Student: The target is Clathrin heavy chain 1-like from Mesangiospermae, possibly a single domain of it.

Target sequence: MLLNVIDIFVLVILWPAQRNLIREATAFLLDVLKPNLPEHGFLQTKVLEINLVTFPNVADAILANGMFSHYDRPRIAQLCEKAGLYVRALQVMPC

Starting nanobody: QVQLQESGGGLVQPGGSLRLSCAASGTSDIIILMGWYRQAPGKERELVASITYFGSAYYAESVEGRFTISRDNVKNTLYLQMNSLKPEDTAMYYCRDFGSGSWGQGTQVTVSS

Computed backbone of the complex, before any changes:
């Protein structure tokens, strides 16, 4: 039962070569991950990681809207700092 | 470069309705995430609603149940249906494409008797 999630994960892993594929994969993954389940945590982290590099404003909006709750907070806080999103980095940090 | 043009603002009585539109142009790429912000005089701009390309919507608590965000991906147009309007909804309303970070010029909504 690893159907749609694995297919989307493969698209995300291939990202460095194809900026447009990342846009399409992100659009699809945001809807797949809408339930915001604990088991989504790894894929939530990957979507945020890729977009903090490619589309930082999208990643910031995902965080600001509370769309994801199960991602790796220390990792994403570090990447927010690298992307210049300093206020967001503080908000994401584990207390 | 994504260009955003809002329309549909105006003056309305409390309890009334308005529908805002935001036409996006200047791109052939999908627009991953769009939203509406508002800014009342002397206040910070606040996120009102956002919607993903495939239609998942998110709302601020202050408008949930009264406002409905939607989009037409063929026309590349974002909508905000505002029902049961209150004086505190008075603000300049801005459309945003989160991918590009682009903003529209804003459309004024005024709710007063």
């Amino acid at each position: 039962m690893l159907l749609n999630v694995i297919d989307i994960f493969v698209l995300v892993i291939l990202w460095p070569a194809q900026r447009n594929l990342i846009r399409e994969a992100t659009a699809f993954l945001l809807d797949v991950l809408k339930p915001n389940l604990p088991e989504h945590g790894f894929l939530q982290t990957k979507v945020l990681e890729i977009n903090l590099v490619t589309f930082p404003n999208v990643a910031d909006a995902i965080l600001a809207n509370g769309m994801f709750s199960h991602y790796d907070r220390p990792r994403i806080a570090q990447l927010c700092e690298k992307a210049g999103l300093y206020v967001r980095a503080l908000q994401v940090m584990p207390c | 470069q994504v260009q955003l043009q809002e329309s549909g603002g105006g003056l309305v009585q409390p309890g009334g309705s308005l529908r805002l539109s935001c036409a996006a142009s200047g791109t052939s790429d999908i627009i991953i995430l769009m939203g509406w912000y508002r800014q009342a005089p002397g206040k910070e701009r606040e996120l009102v609603a956002s919607i993903t390309y495939f239609g998942s919507a998110y709302y601020a608590e202050s408008v949930e149940g009264r406002f409905t965000i939607s989009r037409d991906n063929v026309k590349n147009t974002l909508y905000l249906q505002m029902n049961s309007l209150k004086p505190e909804d008075t603000a300049m309303y801005y459309c945003r494409d989160f991918g590009s970070g682009s903003w529209g010029q804003g459309t004024q909504v005024t709710v007063s008797s």

All structures and effects on binding discussed here are computed predictions, not measurements.

What does F98Y+G99A do to the nanobody?

Tutor: It is predicted to be beneficial, so this variant becomes the template, the design we build on. In CDR3, Tyr98 keeps phenylalanine's contact with target Ala61 and adds Val58. Gly99 only grazes the target, whereas Ala99 rests against its Phe55. Elsewhere, binder Tyr58 gains target Asn65, and binder Leu33 loses Ala61. The added nonpolar packing may explain the gain.

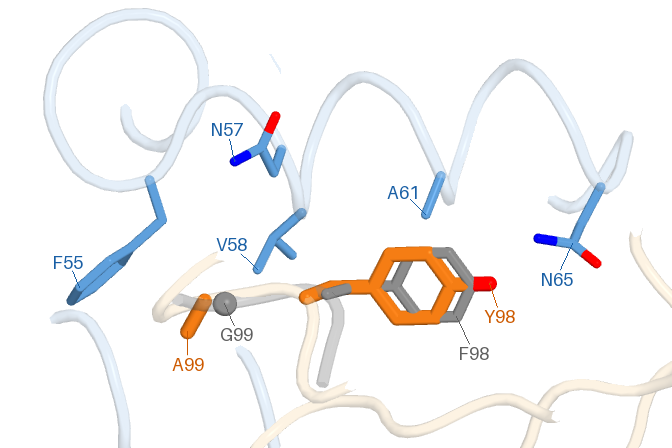
F98Y+G99A near target Phe55, Val58 and Ala61, with old side chains gray, new ones orange and target residues blue. These views use one predicted model apiece and draw its polar contacts as dashes; the text follows the consensus of the predictions, so the two can differ.

Student: What about F54L+S56R in CDR2?

Tutor: That pair is predicted to be deleterious, and the template stays. Phe54 lies against target Ala27, Phe28 and Asp31, while leucine reaches only Asp31. Arg56, like serine, touches target Lys34. Lost packing could matter, as could putting a positive charge beside a lysine.

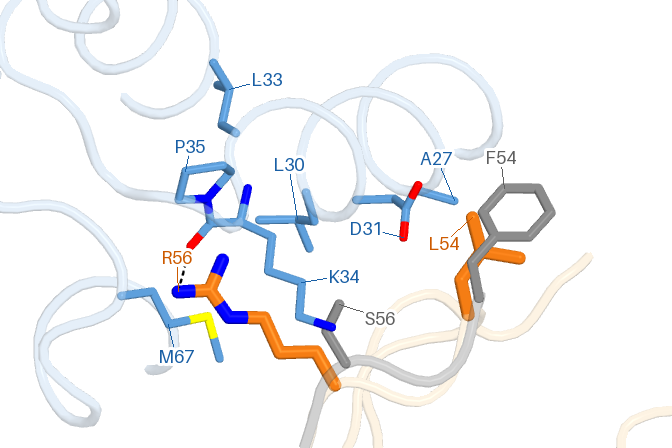
F54L+S56R with target Ala27, Asp31 and Lys34.

Student: And I32L+F54Y?

Tutor: The prediction is neutral, so neither substitution is kept. In CDR1, Leu32 retains target Arg23, Thr26 and Val58 but trades Phe55 for Ala27. Tyr54 has the same partners as phenylalanine. Both changes largely preserve size and character, which may be why they are tolerated.

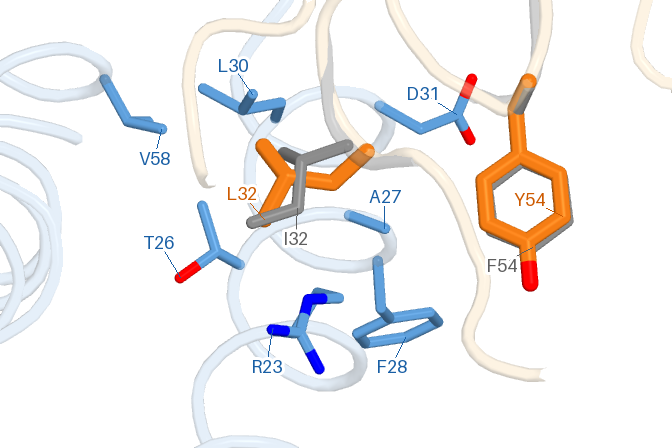
I32L+F54Y among target Arg23, Thr26, Ala27, Phe28, Asp31 and Val58.

Student: How does F54Y+Y98F fare?

Tutor: It too is predicted to be neutral, leaving the template as it is. Binder position 54 still meets target Ala27, Phe28 and Asp31, and position 98 still meets Val58 and Ala61. Neither hydroxyl seems important, which hints that G99A matters in the first variant.

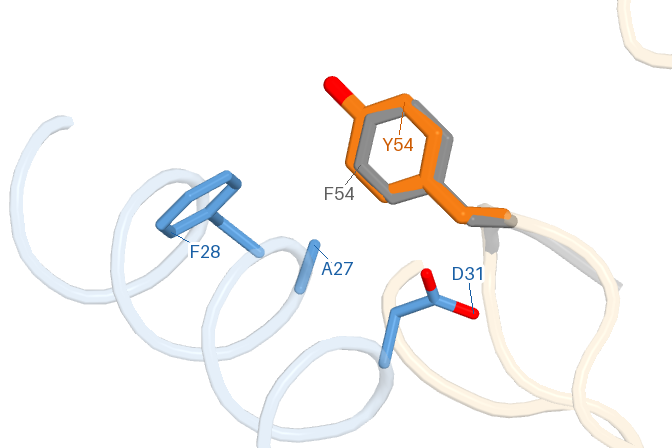
F54Y beside target Ala27, Phe28 and Asp31.

Student: What happens with I32L+Y98W?

Tutor: This variant is predicted to be strongly deleterious and is dropped. Leu32 again swaps target Phe55 for Ala27. Trp98 keeps target Ala61 but leaves Val58 for Asn65, which binder Tyr58 no longer touches. Binder Ala57 gains a backbone hydrogen bond to target Lys34. Since I32L is tolerated alongside F54Y, the bulky tryptophan is the likelier cause.

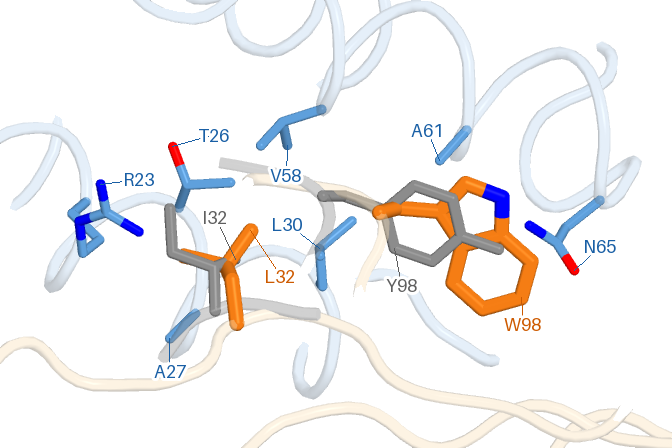
I32L+Y98W with target Arg23, Ala27, Val58, Ala61 and Asn65.

Student: What is the outcome for I32Y+R96H?

Tutor: Strongly deleterious, by prediction, so the template holds. There, Ile32 nestles among target Arg23, Thr26, Phe55 and Val58, while Arg96 in CDR3 just brushes target Asn57. The variant cannot be placed reliably, so its contacts are unknown. Tyrosine may be too large for the isoleucine's niche, though R96H could contribute.

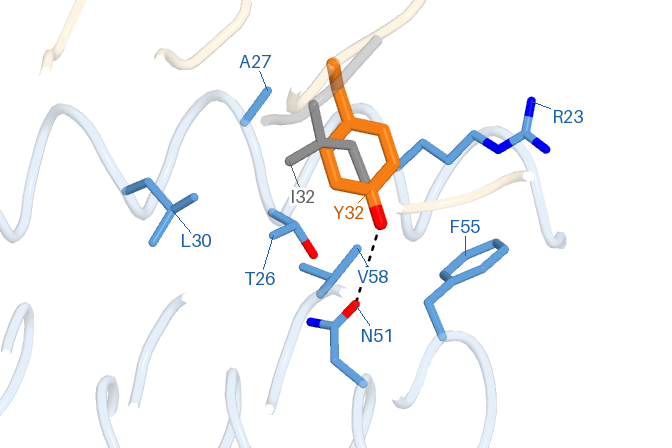
I32Y amid target Arg23, Thr26, Phe55 and Val58.

Student: And D29I+Y98R?

Tutor: It is also predicted to be strongly deleterious and is set aside. Isoleucine cannot form the salt bridge that Asp29, in CDR1, makes with target Arg23. Arginine brings a charge to where Tyr98 covers the target's nonpolar Val58 and Ala61. Either could hurt, but there is no dependable model of this complex to consult.

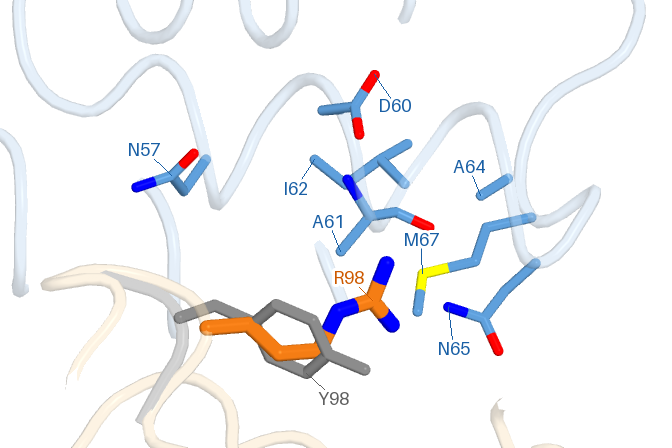
Y98R, with the variant laid onto the earlier design's pose, near target Asn57, Asp60 and Ala61.

Student: What comes of D29F+G101D?

Tutor: The pair is predicted to be beneficial and gives us a new template. Phe29 gives up the salt bridge but still lies against target Arg23 and also reaches Asn20. In CDR3, Asp101 settles against target Asn57, which glycine hardly reaches. A ring can lie along an arginine, and aspartate suits a polar neighbor, so either substitution might supply the gain.

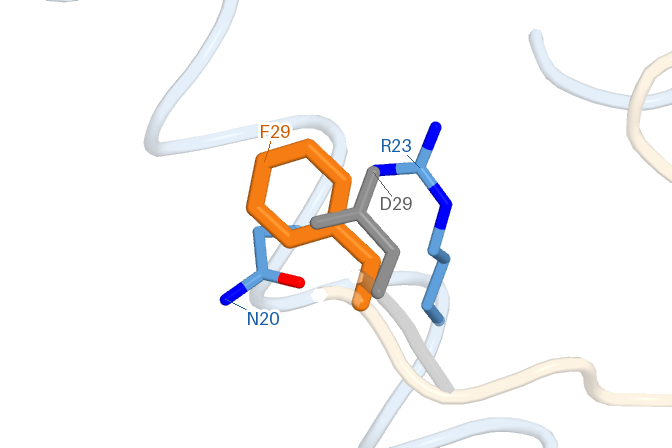
D29F beside target Asn20 and Arg23.

Student: How about Y53K+S56L?

Tutor: A strongly deleterious effect is predicted, so neither is adopted. In the template's CDR2, Tyr53 covers target Ala27 and Ser56 adjoins target Lys34. No trustworthy arrangement emerges for the variant. Plausibly both sites are mismatched, with a charge facing alanine and a greasy side chain facing lysine.

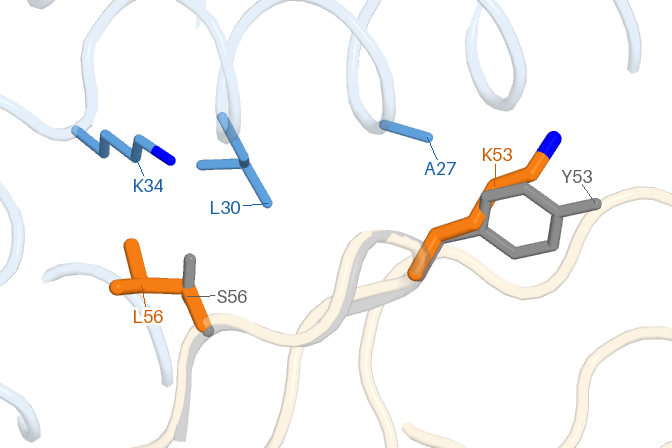
Y53K+S56L near target Ala27, Leu30 and Lys34.

Student: What does Y58D+Y98A do?

Tutor: It is predicted to be strongly deleterious, and we keep the template. Binder Tyr58, in CDR2, lies against target Asn65 and Met67, whereas Asp58 forms a salt bridge with target Lys34. Ala98 retains target Val58 but loses Asn57 and Ala61. Binder Ile32 also slips from target Phe55 and Val58 toward Ala27. New contacts, including binder Leu47 with target Asn65, apparently cannot make up for the missing rings.

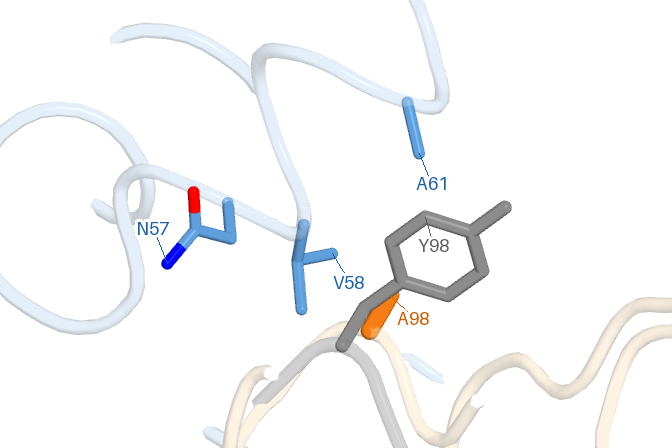
Y98A with target Asn57, Val58 and Ala61.

Student: And L33I+F54Y?

Tutor: This one comes out neutral in the prediction and is not carried forward. Binder position 33, in CDR1, moves from target Met67 to Leu30, while binder Thr52 picks up Met67. Tyr54 keeps phenylalanine's contacts. The packing seems to be redistributed with little net change.

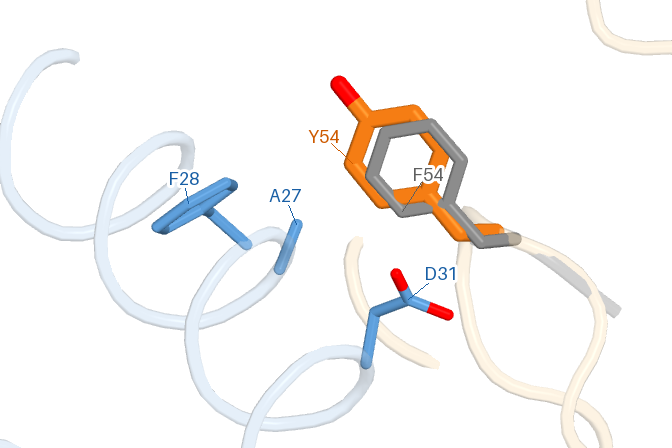
F54Y against target Ala27, Phe28 and Asp31.

Student: Where does F29S+Y98R land?

Tutor: It is predicted to be strongly deleterious and is discarded. Ser29 keeps target Arg23 but loses Asn20. Arg98 keeps tyrosine's partners, adding a hydrogen bond to the backbone of target Asn57 and a salt bridge with target Asp60. These contacts do not readily explain so large a drop. Losing the ring at 29 or partly burying a charge at 98 may outweigh the new bonds.

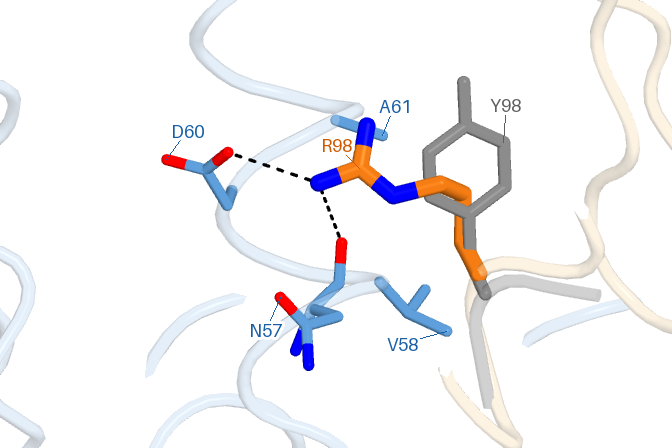
Y98R with target Asn57, Val58, Asp60 and Ala61.

Student: What about I32F+A99D?

Tutor: Again the prediction is strongly deleterious, and the template is unchanged. Ile32 and Ala99 both touch target Phe55, but the variant's placement is too uncertain to read. Phenylalanine may crowd position 32, as suspected for tyrosine, and aspartate is a poor partner for a nonpolar ring.

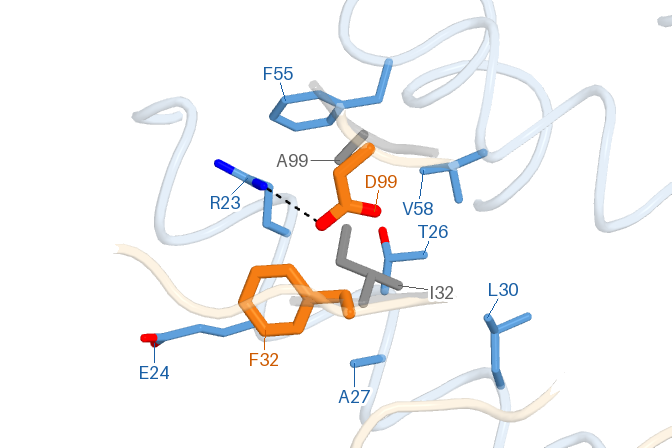
I32F+A99D near target Arg23, Thr26, Phe55 and Val58.

Student: How does Y98F+D101E compare?

Tutor: It is predicted to be deleterious, so it is left behind. Phe98 keeps target Asn57, Val58 and Ala61, and Glu101 stays on Asn57 and even adds a hydrogen bond. The contacts offer no clear reason. Because Y98F is tolerated alongside F54Y, suspicion falls on the longer, more flexible glutamate.

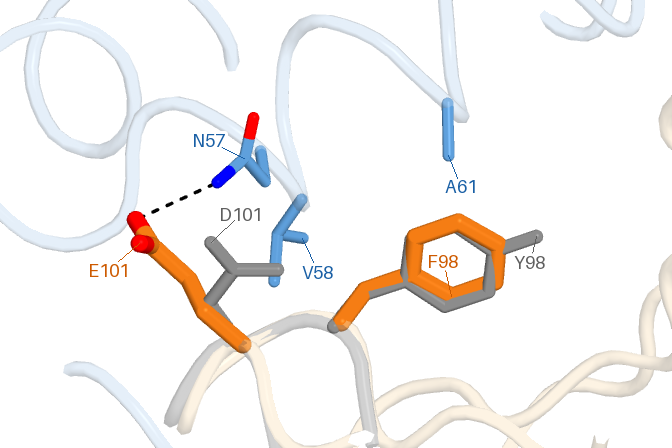
Y98F+D101E beside target Asn57, Val58 and Ala61.

Student: And F54K+Y98N?

Tutor: The effect is predicted to be neutral, and the template remains. Lys54 keeps only target Asp31, losing Ala27 and Phe28. Asn98 loses target Ala61 but retains Asn57 and Val58 and hydrogen-bonds to the Asn57 backbone. Binder Leu33 and Arg96 gain target Val58 and Asn57, respectively, perhaps compensating. Neither ring appears indispensable, which makes S56R the likelier problem in F54L+S56R.

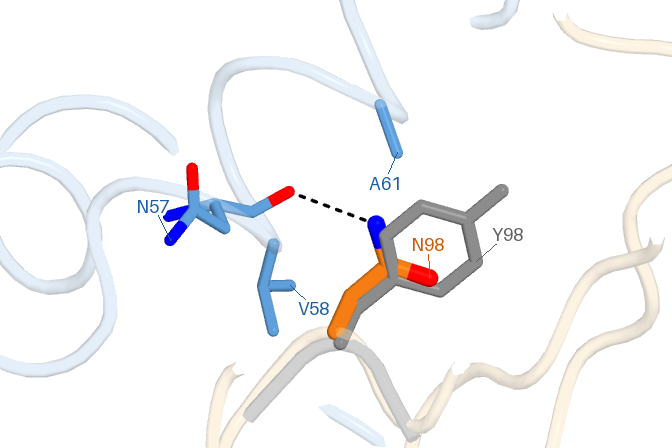
Y98N near target Asn57, Val58 and Ala61.

Student: What happens with I31L+S56N?

Tutor: It is predicted to be beneficial and becomes the template. Binder position 31, in CDR1, has no lasting target contact with either side chain. Asn56 adjoins target Lys34 just as serine does, and binder Phe29 loses target Asn20, so the contacts leave the gain unexplained. An amide may suit the lysine, or Leu31 may influence the loop's shape.

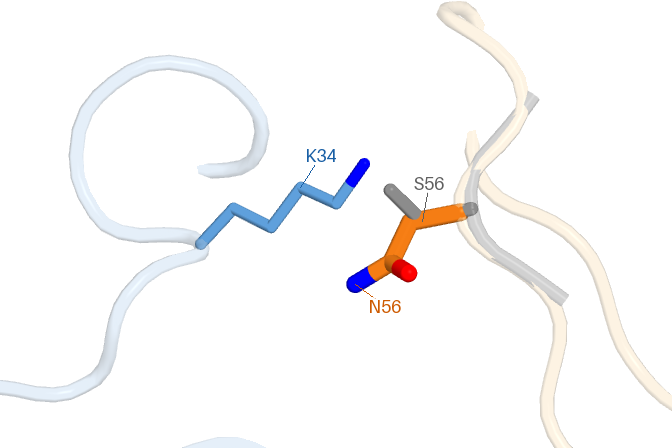
S56N beside target Lys34.

Student: Which design is best overall?

Tutor: This last template, carrying D29F+I31L+S56N+F98Y+G99A+G101D. It is predicted to be far better than the starting nanobody, and its interface is modelled with confidence.

Final sequence: QVQLQESGGGLVQPGGSLRLSCAASGTSFILILMGWYRQAPGKERELVASITYFGNAYYAESVEGRFTISRDNVKNTLYLQMNSLKPEDTAMYYCRDYASDSWGQGTQVTVSS

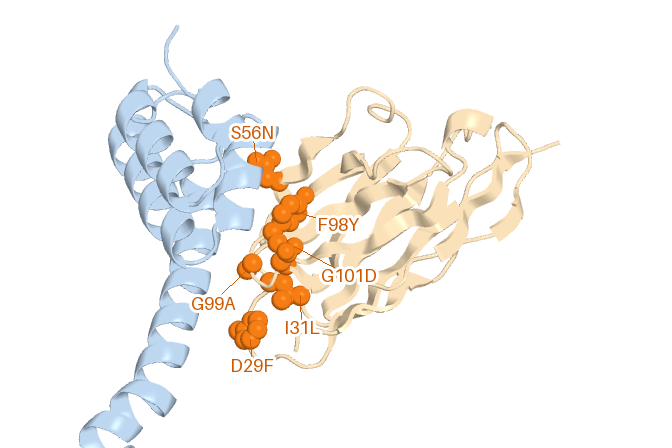
The whole final complex, with the target pale blue, the binder pale orange and side chains that differ from the start as orange spheres.

Student: So what does this target want from a binder?

Tutor: The predictions favor snug, largely nonpolar packing against its helices, with modest polar side chains beside its Lys34 and Asn57. The substitutions come in pairs, so preferences at single positions are inferences.

Around target Phe55 and Val58, they favor isoleucine or leucine at binder position 32 and alanine at 99. Position 98, over target Val58 and Ala61, takes tyrosine or phenylalanine, and asparagine is tolerated alongside F54K. The best design also sets Phe29 on target Arg23, Asn56 by target Lys34 and Asp101 by target Asn57.

It retains Ile30 on target Arg23 and Glu24, Thr52 on target Leu30, Tyr53 on target Ala27, and Tyr58 on target Asn65 and Met67, with Ser50 hydrogen-bonded to that asparagine. Binder position 54 appears more forgiving.

The predictions disfavor variants with aromatics at binder position 32, tryptophan, arginine or alanine at 98, aspartate at 58 or 99, lysine at 53, arginine or leucine at 56, or glutamate at 101. An extra salt bridge or hydrogen bond is not enough reason to keep a substitution, since several variants gain one and are still predicted to be deleterious.